Mutations at the interface between a minibinder and a nucleotide adenylyltransferase

The target is the probable nicotinate-nucleotide adenylyltransferase from Spirochaetota, possibly one domain of it, with the sequence MRIGIYCGSFDPPHLGHLILPCYAIEKFNLDKIIYVPSAKSVNKSYHFANSQDRYNMLSLLIKNNPLLCIEKYEIEKDSKTYTFETLSYLKDKYKIEKNNSFLCIGSDWIDDLENWKNFEIIRSLVNFIIFKRSPYINDIEKKMEKINIRKDEYLILDKQIDISSTEIRKLIEKQETYSYLLSESVYKYIIEKGLYQ
The binder is a 79-residue minibinder, and its starting sequence is GKIRTGELEVDSDDYAHELDEKAAVKAVKRIALRRLAAYLKRNGLKLVKKKMRGEVRYDDDEGSPDFFVTWKIRFKYRE

The predicted pose of the binder on its target:
């Protein structure tokens, strides 16, 4: 079984969070994508959504997609969770093996990847799928080589979608149009709940 | 001249907390500067002046080590 793992705050989840994993499923013959929403927004007293709202919106985004599922481990733990901890948990639950499991990472974080907490544990548990993020779309292979990750340990998705939750939250704050960046159900949820005001 | 103003803000994404606070501040700053440079290059613009401000916020929960990094850039440019 080939599994993709997509960790994030999803604050809010946007169309890039749906399209890129679905494209990766087809291009890399994945059987499943496991979304892992974080337990806490870093600043939930401001323009951020709580974990329940982020889970609900993510559920709406991926509804009726049998290859997409949500893992509540981090939300239920309700504390700071490093990726190595999450992957260790998923290993037992989903029988993750390095050769068939892929952590989805934006290309803008490759330069810092080897400095992630317990990176060697992460690397022992998964290979990587790289989503291209402007302007970090060139020299990805060279950057991976610099951090000693072999070419057989990662896949690069040639589809690029540069939507960010940060930009959406800023559009909402400025009362500018943002609905075209979201699924209709997530957009309606944001309006109904008055999120990101 | 045709001097215009712009604003760019980069928040930590979900991976900044994988780093210690000092490293995360540097990483988000680097990302913000590269996004500015790419924006200017893509649009054939020349930077005249910039001001940057970094901020670290902590989770409201007592004892939580979580943090959130934001870098704002206000800049002036011309064609």
């Amino acid at each position: 079984m080939r599994i993709g793992i997509y960790c994030g705050s999803f604050d809010p989840p946007h169309l890039g969070h749906l399209i890129l994993p679905c494209y990766a499923i087809e291009k890399f013959n994945l059987d499943k994508i496991i979304y892992v929403p974080s337990a806490k927004s870093v600043n939930k007293s401001y323009h951020f959504a709580n974990s329940q709202d982020r889970y609900n919106m993510l559920s709406l985004l991926i509804k009726n997609n049998p290859l997409l599922c949500i893992e509540k481990y981090e939300i239920e733990k309700d504390s700071k969770t490093y990726t190595f901890e999450t992957l260790s948990y998923l290993k037992d639950k989903y029988k993750i093996e390095k050769n068939n499991s892929f952590l989805c990472i934006g290309s803008d974080w490759i330069d810092d990847l080897e400095n992630w907490k317990n990176f060697e544990i992460i690397r022992s548990l998964v290979n990587f799928i790289i989503f291209k993020r402007s302007p970090y779309i060139n020299d990805i292979e060279k950057k991976m080589e610099k951090i000693n990750i072999r070419k057989d340990e990662y896949l690069i998705l040639d589809k690029q979608i540069d939507i960010s939750s940060t930009e959406i939250r800023k559009l909402i704050e400025k009362q500018e149009t943002y609905s075209y960046l979201l699924s209709e159900s997530v957009y309606k949820y944001i309006i109904e709940k008055g999120l990101y005001q | 001249g045709k001097i215009r103003t712009g604003e760019l803000e980069v928040d930590s994404d979900d991976y900044a907390h994988e780093l210690d606070e000092k490293a995360a501040v540097k990483a988000v700053k680097r990302i913000a500067l590269r996004r500015l440079a790419a924006y200017l290059k893509r649009n054939g613009l020349k930077l005249v002046k910039k001001k940057m401000r970094g901020e670290v916020r902590y989770d409201d929960d007592e004892g939580s080590p979580d943090f959130f990094v934001t870098w704002k850039i206000r800049f002036k440019y011309r064609e």
Structures and effects on binding alike are computed from models and interface scores; none of them was measured in an experiment.

The first mutant changes Arg30 to Tyr and Pro65 to Val in the starting design, which serves as the first parent. Arg30 sits on the binder's first helix and forms a salt bridge with target Asp112. Pro65 lies in a loop and only grazes target Lys80. Relative to the parent, the pair of mutations makes the predicted interaction with the target weaker, so the parent is kept. The model gives no dependable placement for this mutant, so its new contacts can't be read. A likely factor is the loss of a positive charge facing an aspartate, though the change at 65 came with it.

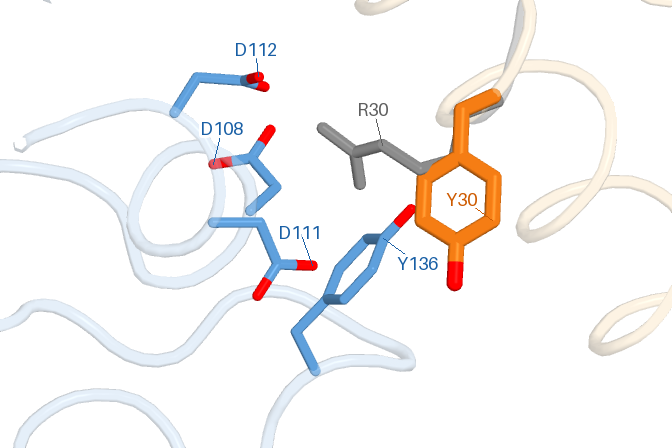
Close-up of Arg30 to Tyr, with the old side chain in gray, the new one in orange and target residues Asp108, Asp111, Asp112 and Tyr136 in blue. Each close-up shows one of several predicted models, with close polar atoms joined by dashes; only those that persist from model to model count as bonds in the text.

Next, three mutations are made to the same parent: Asp14 to Gln, Leu19 to Asn and Ile31 to Thr. Asp14, in a loop, packs against target Gly8 and hydrogen-bonds to Ser9. Leu19, also in a loop, lies against target Asp112, Asn115 and Trp116, while Ile31 on the first helix rests on Trp109 and Tyr136. The predicted outcome for binding is a steep decline, and the parent stays. Again the modelled pose is too uncertain to interpret. Two greasy side chains that covered target aromatics have become smaller or more polar, which probably hurts, but the three changes can't be separated.

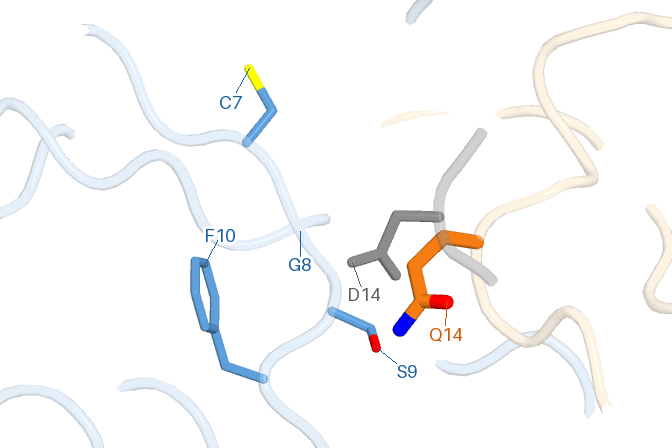
Close-up of Asp14 to Gln, the mutant laid onto the earlier design's pose, with target residues Cys7, Gly8, Ser9 and Phe10.

Another mutant of the starting design carries Glu18 to Asp, Ala23 to Gln and Asp59 to Ser. Glu18 is a loop residue that hydrogen-bonds to target Thr83, packs on Thr83 and Trp116, and pairs backbone to backbone with Lys117. Ala23, on the first helix, has no lasting contact, and Asp59 skims the target loop from Lys40 to Lys44. This mutant's predicted binding outperforms the parent's, and it becomes the new parent. Asp18 keeps all of those contacts and adds packing on Tyr82; Gln23 just reaches Asn115, and Ser59 settles on Ser41. The shorter acid may simply fit this pocket well, but any of the three could be responsible.

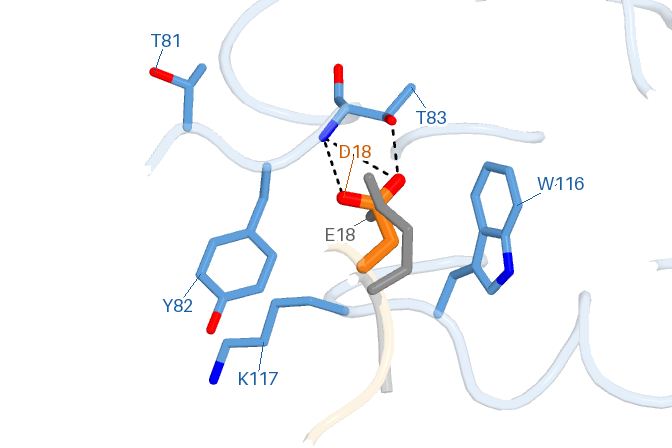
Close-up of Glu18 to Asp, with target residues Thr81, Tyr82, Thr83, Trp116 and Lys117.

From this new parent, a mutant is built with Ala27 to Thr, Arg30 to Gly and Asp60 to Ile. Ala27 lies on the first helix with slight contact to target Trp109 and Asp112. Arg30 still holds its salt bridge with Asp112, and Asp60, in a loop, brushes Val42 and Asn43. Toward the target, the mutant is predicted to be much the weaker binder, and the parent is retained. No reliable pose comes out of the model. Glycine removes the whole arginine side chain and its charge, a plausible contributor alongside the other two changes.

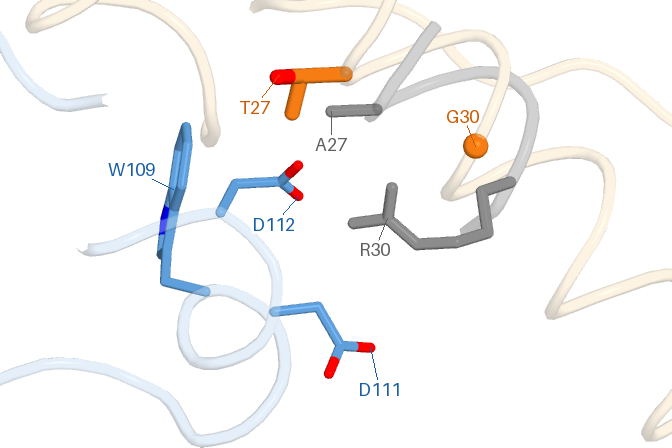
Close-up of Ala27 to Thr and Arg30 to Gly, with target residues Trp109, Asp111 and Asp112.

Tyr15 to Phe, Asp18 to Gln and Arg57 to Gln come together in the next mutant. In the parent, loop residue Tyr15 packs on target Trp109, Asp18 has the contacts already described, and Arg57, on a strand, packs on Tyr46. Relative to the parent, these mutations make the predicted interaction neither stronger nor weaker, and the parent is unchanged. Phe15 now reaches Cys7 and Trp116 as well as Trp109. Gln18 reproduces every contact of Asp18, which suggests that hydrogen bonding matters more here than a negative charge. Gln57 has only light contacts.

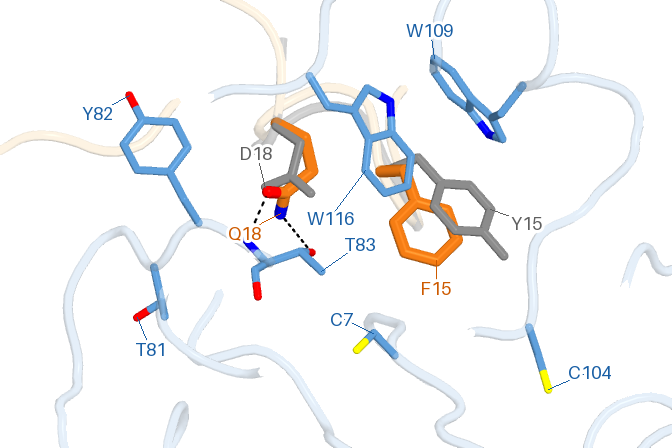
Close-up of Asp18 to Gln and Tyr15 to Phe, with target residues including Cys7, Thr83, Trp109 and Trp116.

Position 15 changes again, this time Tyr15 to Arg, together with Ser64 to Glu. Tyr15 packs on target Trp109, and Ser64, in a loop, makes only faint contact with Lys80. The predicted outcome for binding is an improvement, and this mutant becomes the parent. Arg15 packs on Cys7 and Trp116 and forms a salt bridge with target Glu74. Glu64 forms one with Lys80 and hydrogen-bonds to Tyr82. Each new side chain meets an opposite charge, which probably explains the gain, although the two contributions can't be told apart.

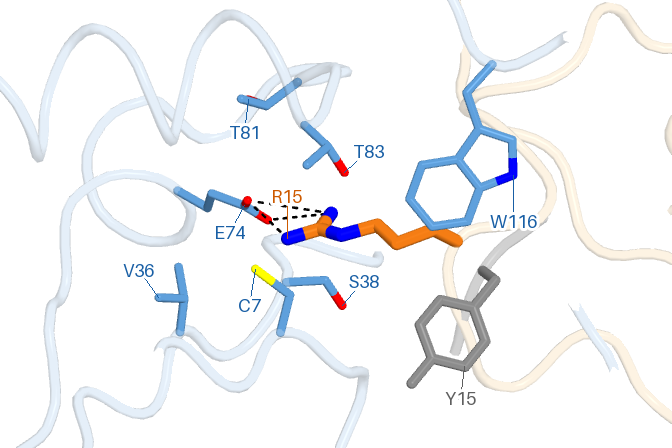
Close-up of Tyr15 to Arg, with target residues including Cys7, Glu74, Thr83 and Trp116.

The new parent then receives Asp18 to Ser, Arg35 to Leu and Phe68 to Tyr. Asp18 holds Thr83 through both its side chain and its backbone. Arg35, on the first helix, has a salt bridge with target Asp108 but lies near Arg133, and Phe68, on a strand, packs on Lys40 and Val42. The mutant's predicted binding underperforms the parent's, and the parent stands. Ser18 loses the hydrogen bond to the Thr83 backbone, and Leu35 has only light contact with Ser134 and Pro135. Tyr68 gains a hydrogen bond to Arg169. The lost polar and charged contacts at 18 and 35 likely outweigh that gain.

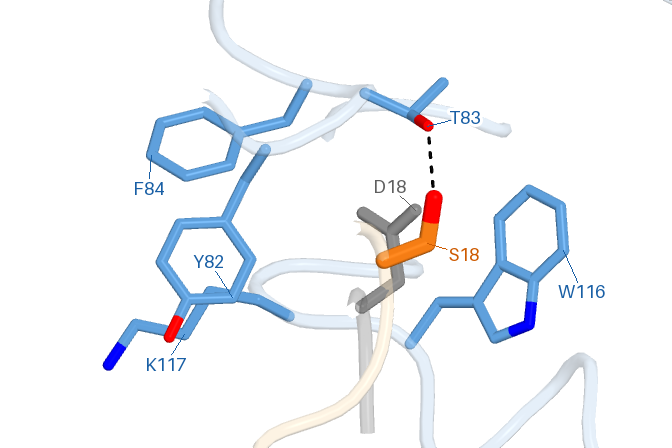
Close-up of Asp18 to Ser, with target residues Tyr82, Thr83, Phe84, Trp116 and Lys117.

His17 to Asn, Ala38 to Leu and Arg57 to Val make up another mutant. His17, in a loop, packs on target Lys80 and hydrogen-bonds to the backbone of Thr81. Ala38, on the first helix, packs on Pro135, and Arg57 packs on Phe48. This is predicted to be the weaker binder, so the parent carries on. Asn17 loses the Thr81 hydrogen bond and hardly meets the target. Leu38 stays on Pro135, and Val57 moves to Val42. The smaller side chain at 17 probably falls short, but the other two changes may share the blame.

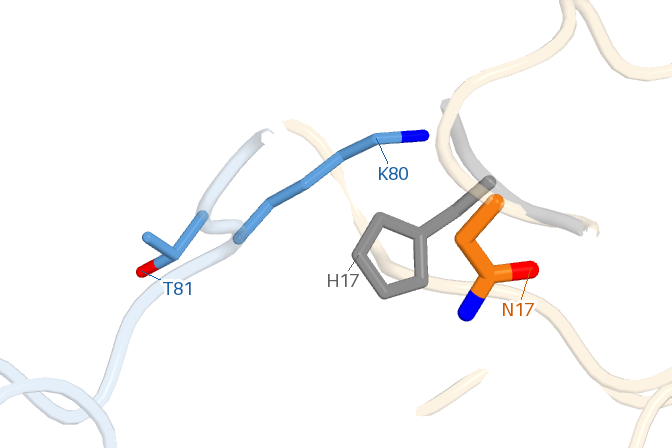
Close-up of His17 to Asn, with target residues Lys80 and Thr81.

Phe68 to Tyr returns in a mutant that also has Ala16 to Ser and Pro65 to Leu. Ala16, a loop residue, packs on target Trp109; Pro65 is at the edge near Lys80; Phe68 packs on Lys40 and Val42. Relative to the parent, these mutations make the predicted interaction weaker, and the parent is kept. Ser16 and Leu65 touch what their predecessors touched, while Tyr68 gives up Val42. Elsewhere, Arg15 loses its salt bridge with Glu74. A polar hydroxyl may suit the spot beside Val42 less well than plain phenylalanine.

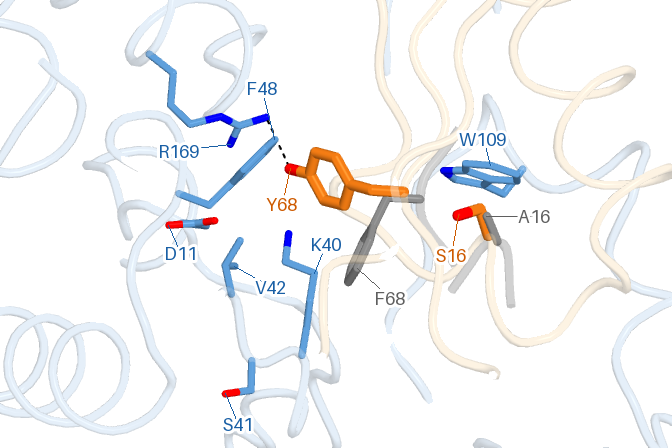
Close-up of Phe68 to Tyr and Ala16 to Ser, with target residues including Lys40, Val42, Phe48 and Trp109.

Leu19 to Tyr, Asp60 to Glu and Asp61 to Glu are then combined. Leu19 packs on target Asp112, Asn115 and Trp116. Asp60 is close to Asn43 without much contact, and Asp61 sits uncomfortably near Asp78, another negative charge. The predicted outcome for binding is a large decline, and the parent remains. Yet Tyr19 keeps the leucine's contacts and adds packing on Trp109 and hydrogen bonds to Asp112 and Trp116. Glu60 loses touch with the target, and Glu61 keeps the clash of charge. These contacts don't account for so large a drop.

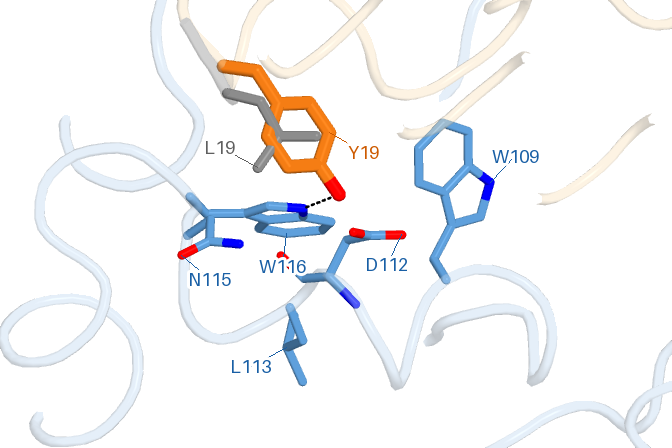
Close-up of Leu19 to Tyr, with target residues Trp109, Asp112, Leu113, Asn115 and Trp116.

Asp60 to Glu appears again, now beside Gln23 to Phe and Glu64 to Asn. Gln23 only just meets target Asn115, Asp60 has its weak contact with Asn43, and Glu64 holds Lys80 by a salt bridge and Tyr82 by a hydrogen bond. The mutant's predicted binding parallels the parent's, and the parent is not replaced. Phe23 points at nothing on the target, while Glu60 packs on Asn43 and Lys44. Asn64 loses the salt bridge but hydrogen-bonds to Ser41 and the Lys80 backbone, new polar contacts that may compensate.

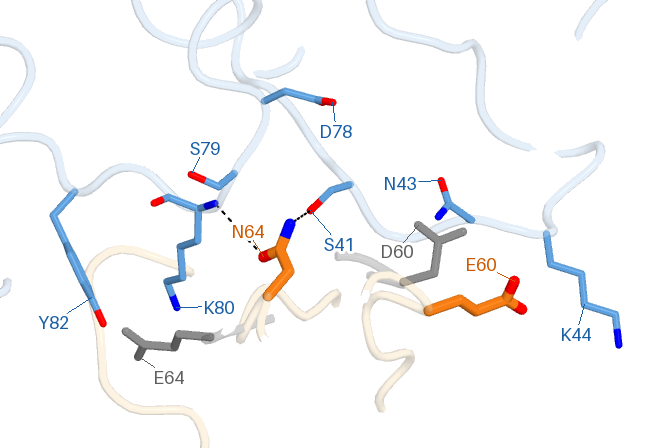
Close-up of Glu64 to Asn and Asp60 to Glu, with target residues including Ser41, Asn43, Lys80 and Tyr82.

Charge changes dominate the next mutant: Glu9 to Arg and Arg35 to Lys, along with Ala27 to Tyr. Glu9, on the first strand, has a salt bridge with target Lys170; Arg35 has one with Asp108; Ala27 lightly touches Trp109 and Asp112. Toward the target, the mutant is predicted to be far the weaker binder, and the parent is retained. The modelled pose shifts. Arg9 and Lys35 lose contact, Tyr27 packs on Asp112, and neighboring Asp11 loses its salt bridge with Arg169. Placing a positive charge near Lys170 likely pushes this edge away, though the bulky Tyr27 may also contribute.

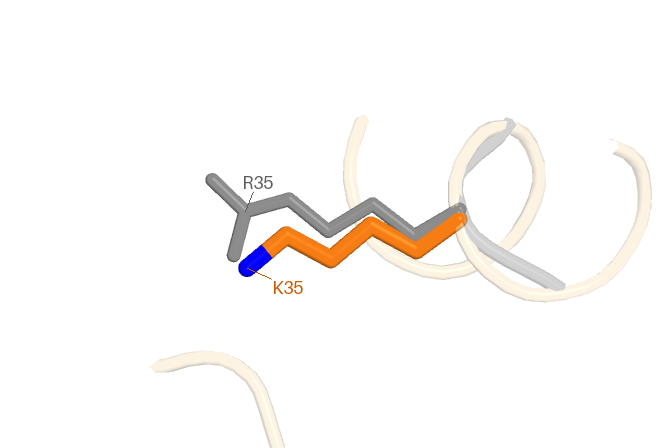
Close-up of Arg35 to Lys, the old binder laid onto the new pose, with no target residue near enough to be drawn.

Arg30 to Lys and Ser59 to Glu are paired in another mutant. Arg30 keeps its salt bridge with target Asp112, and Ser59 has no steady contact in this parent. Relative to the parent, the two mutations make the predicted interaction weaker, so the parent holds its place. Lys30 preserves the salt bridge, and Glu59 gains one with Lys44. Meanwhile Glu64 no longer packs on Lys80, and Arg57 leaves Phe48. Those losses may offset the added charge pair, but the contacts don't settle the matter.

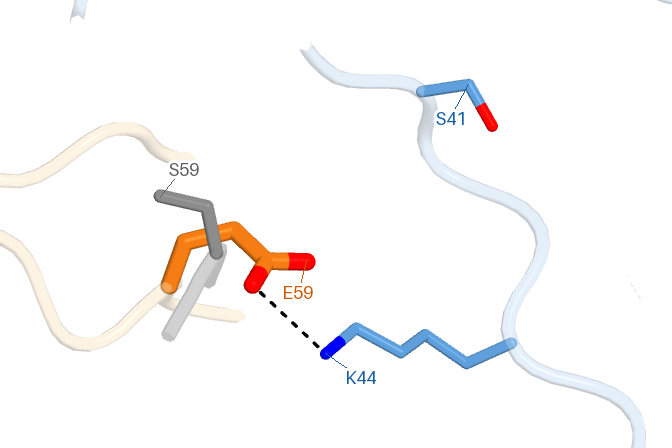
Close-up of Ser59 to Glu, with target residues Ser41 and Lys44.

Asp11 to Phe, Ala27 to Pro and Asp60 to Phe follow as a set. Asp11, on the first strand, hydrogen-bonds to target Thr166 and forms a salt bridge with Arg169. Ala27 and Asp60 have only minor contact with the target. The predicted outcome for binding is a severe decline, and the parent survives. The model offers no trustworthy pose. Phenylalanine can't replace the acid's charge opposite Arg169, and proline tends to disrupt a helix; either could be at work.

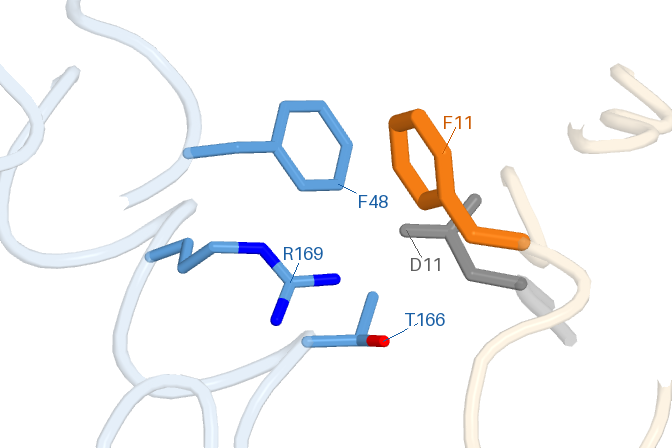
Close-up of Asp11 to Phe, with target residues Phe48, Thr166 and Arg169.

A further mutant has Arg34 to Ala, Asp60 to Glu and Asp61 to Ser. Arg34, on the first helix, packs on target Tyr136 but faces the like charge of Lys143. Asp60 has its slight contact with Asn43, and Asp61 is close to Asp78. This mutant's predicted binding outperforms the parent's, and it replaces the parent. Ala34 packs on Pro135 and Tyr136, Glu60 packs on Asn43 and pairs backbone to backbone with Ser41, and Ser61 rests on Asp78. Two like-charge encounters are gone, a likely source of the gain, though the share of each mutation is unknown.

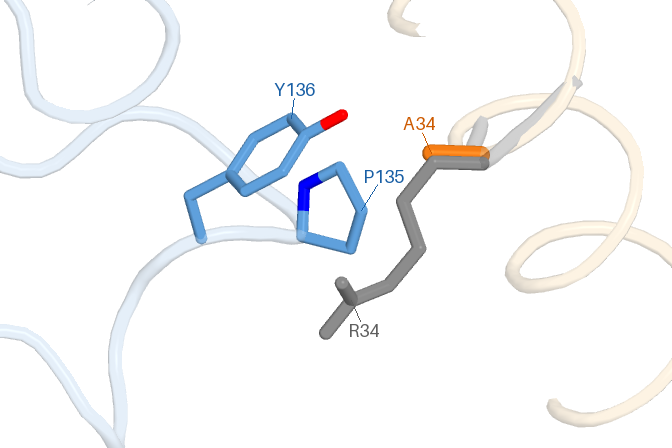
Close-up of Arg34 to Ala, with target residues Pro135 and Tyr136.

This mutant is the best design of the series, predicted to bind far better than the starting one, and its sequence is GKIRTGELEVDSDDRAHDLDEKQAVKAVKRIALARLAAYLKRNGLKLVKKKMRGEVRYSESEGEPDFFVTWKIRFKYRE

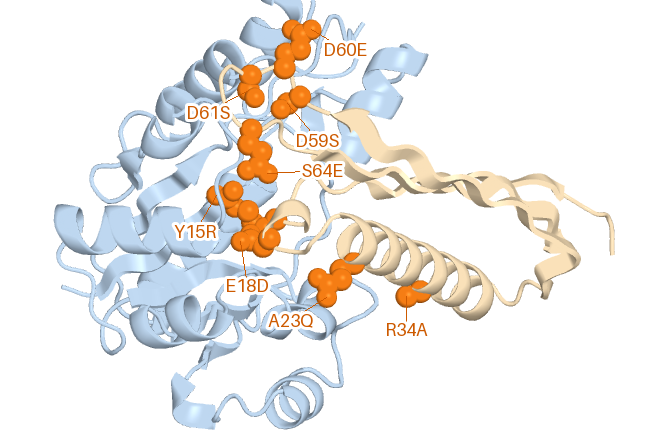
The whole final complex, with the target in pale blue, the binder in pale orange and the side chains that differ from the start as orange spheres.

Taken together, the predictions favor a binder that matches this target's charges and keeps its aromatic surface covered. On the first helix, Arg30 and Arg35 face the acidic cluster of Asp108, Asp111 and Asp112. Every replacement tried at either position came in a weaker mutant, even lysine, but always with other changes. On the first strand, acids at 9 and 11 suit Lys170 and Arg169. In the loops, arginine at 15 can pair with Glu74, and glutamate at 64 with Lys80, though asparagine at 64 appeared in a mutant that held level.

Position 18 seems to need a side chain that can hydrogen-bond to Thr83 and its backbone: aspartate and glutamine both do, while serine does so only in part. Leucine at 19 and isoleucine at 31 cover the surface around Trp109 and Trp116, and phenylalanine at 68 looks preferable to tyrosine, which twice came with weaker predicted binding. Small residues suit the helix where it runs close to the target, with alanine at 34 and 38 resting on Pro135. Larger residues or proline at 27 appeared only in much weaker mutants.

What the predictions advise against is a charge set beside its like, as with an acid at 61 near Asp78 or a base at 9 near Lys170. They also caution against counting contacts alone: Tyr19 and Glu59 both gained interactions in mutants predicted to bind less well. Since most mutations were tested in groups, these are preferences to test one at a time, not settled rules.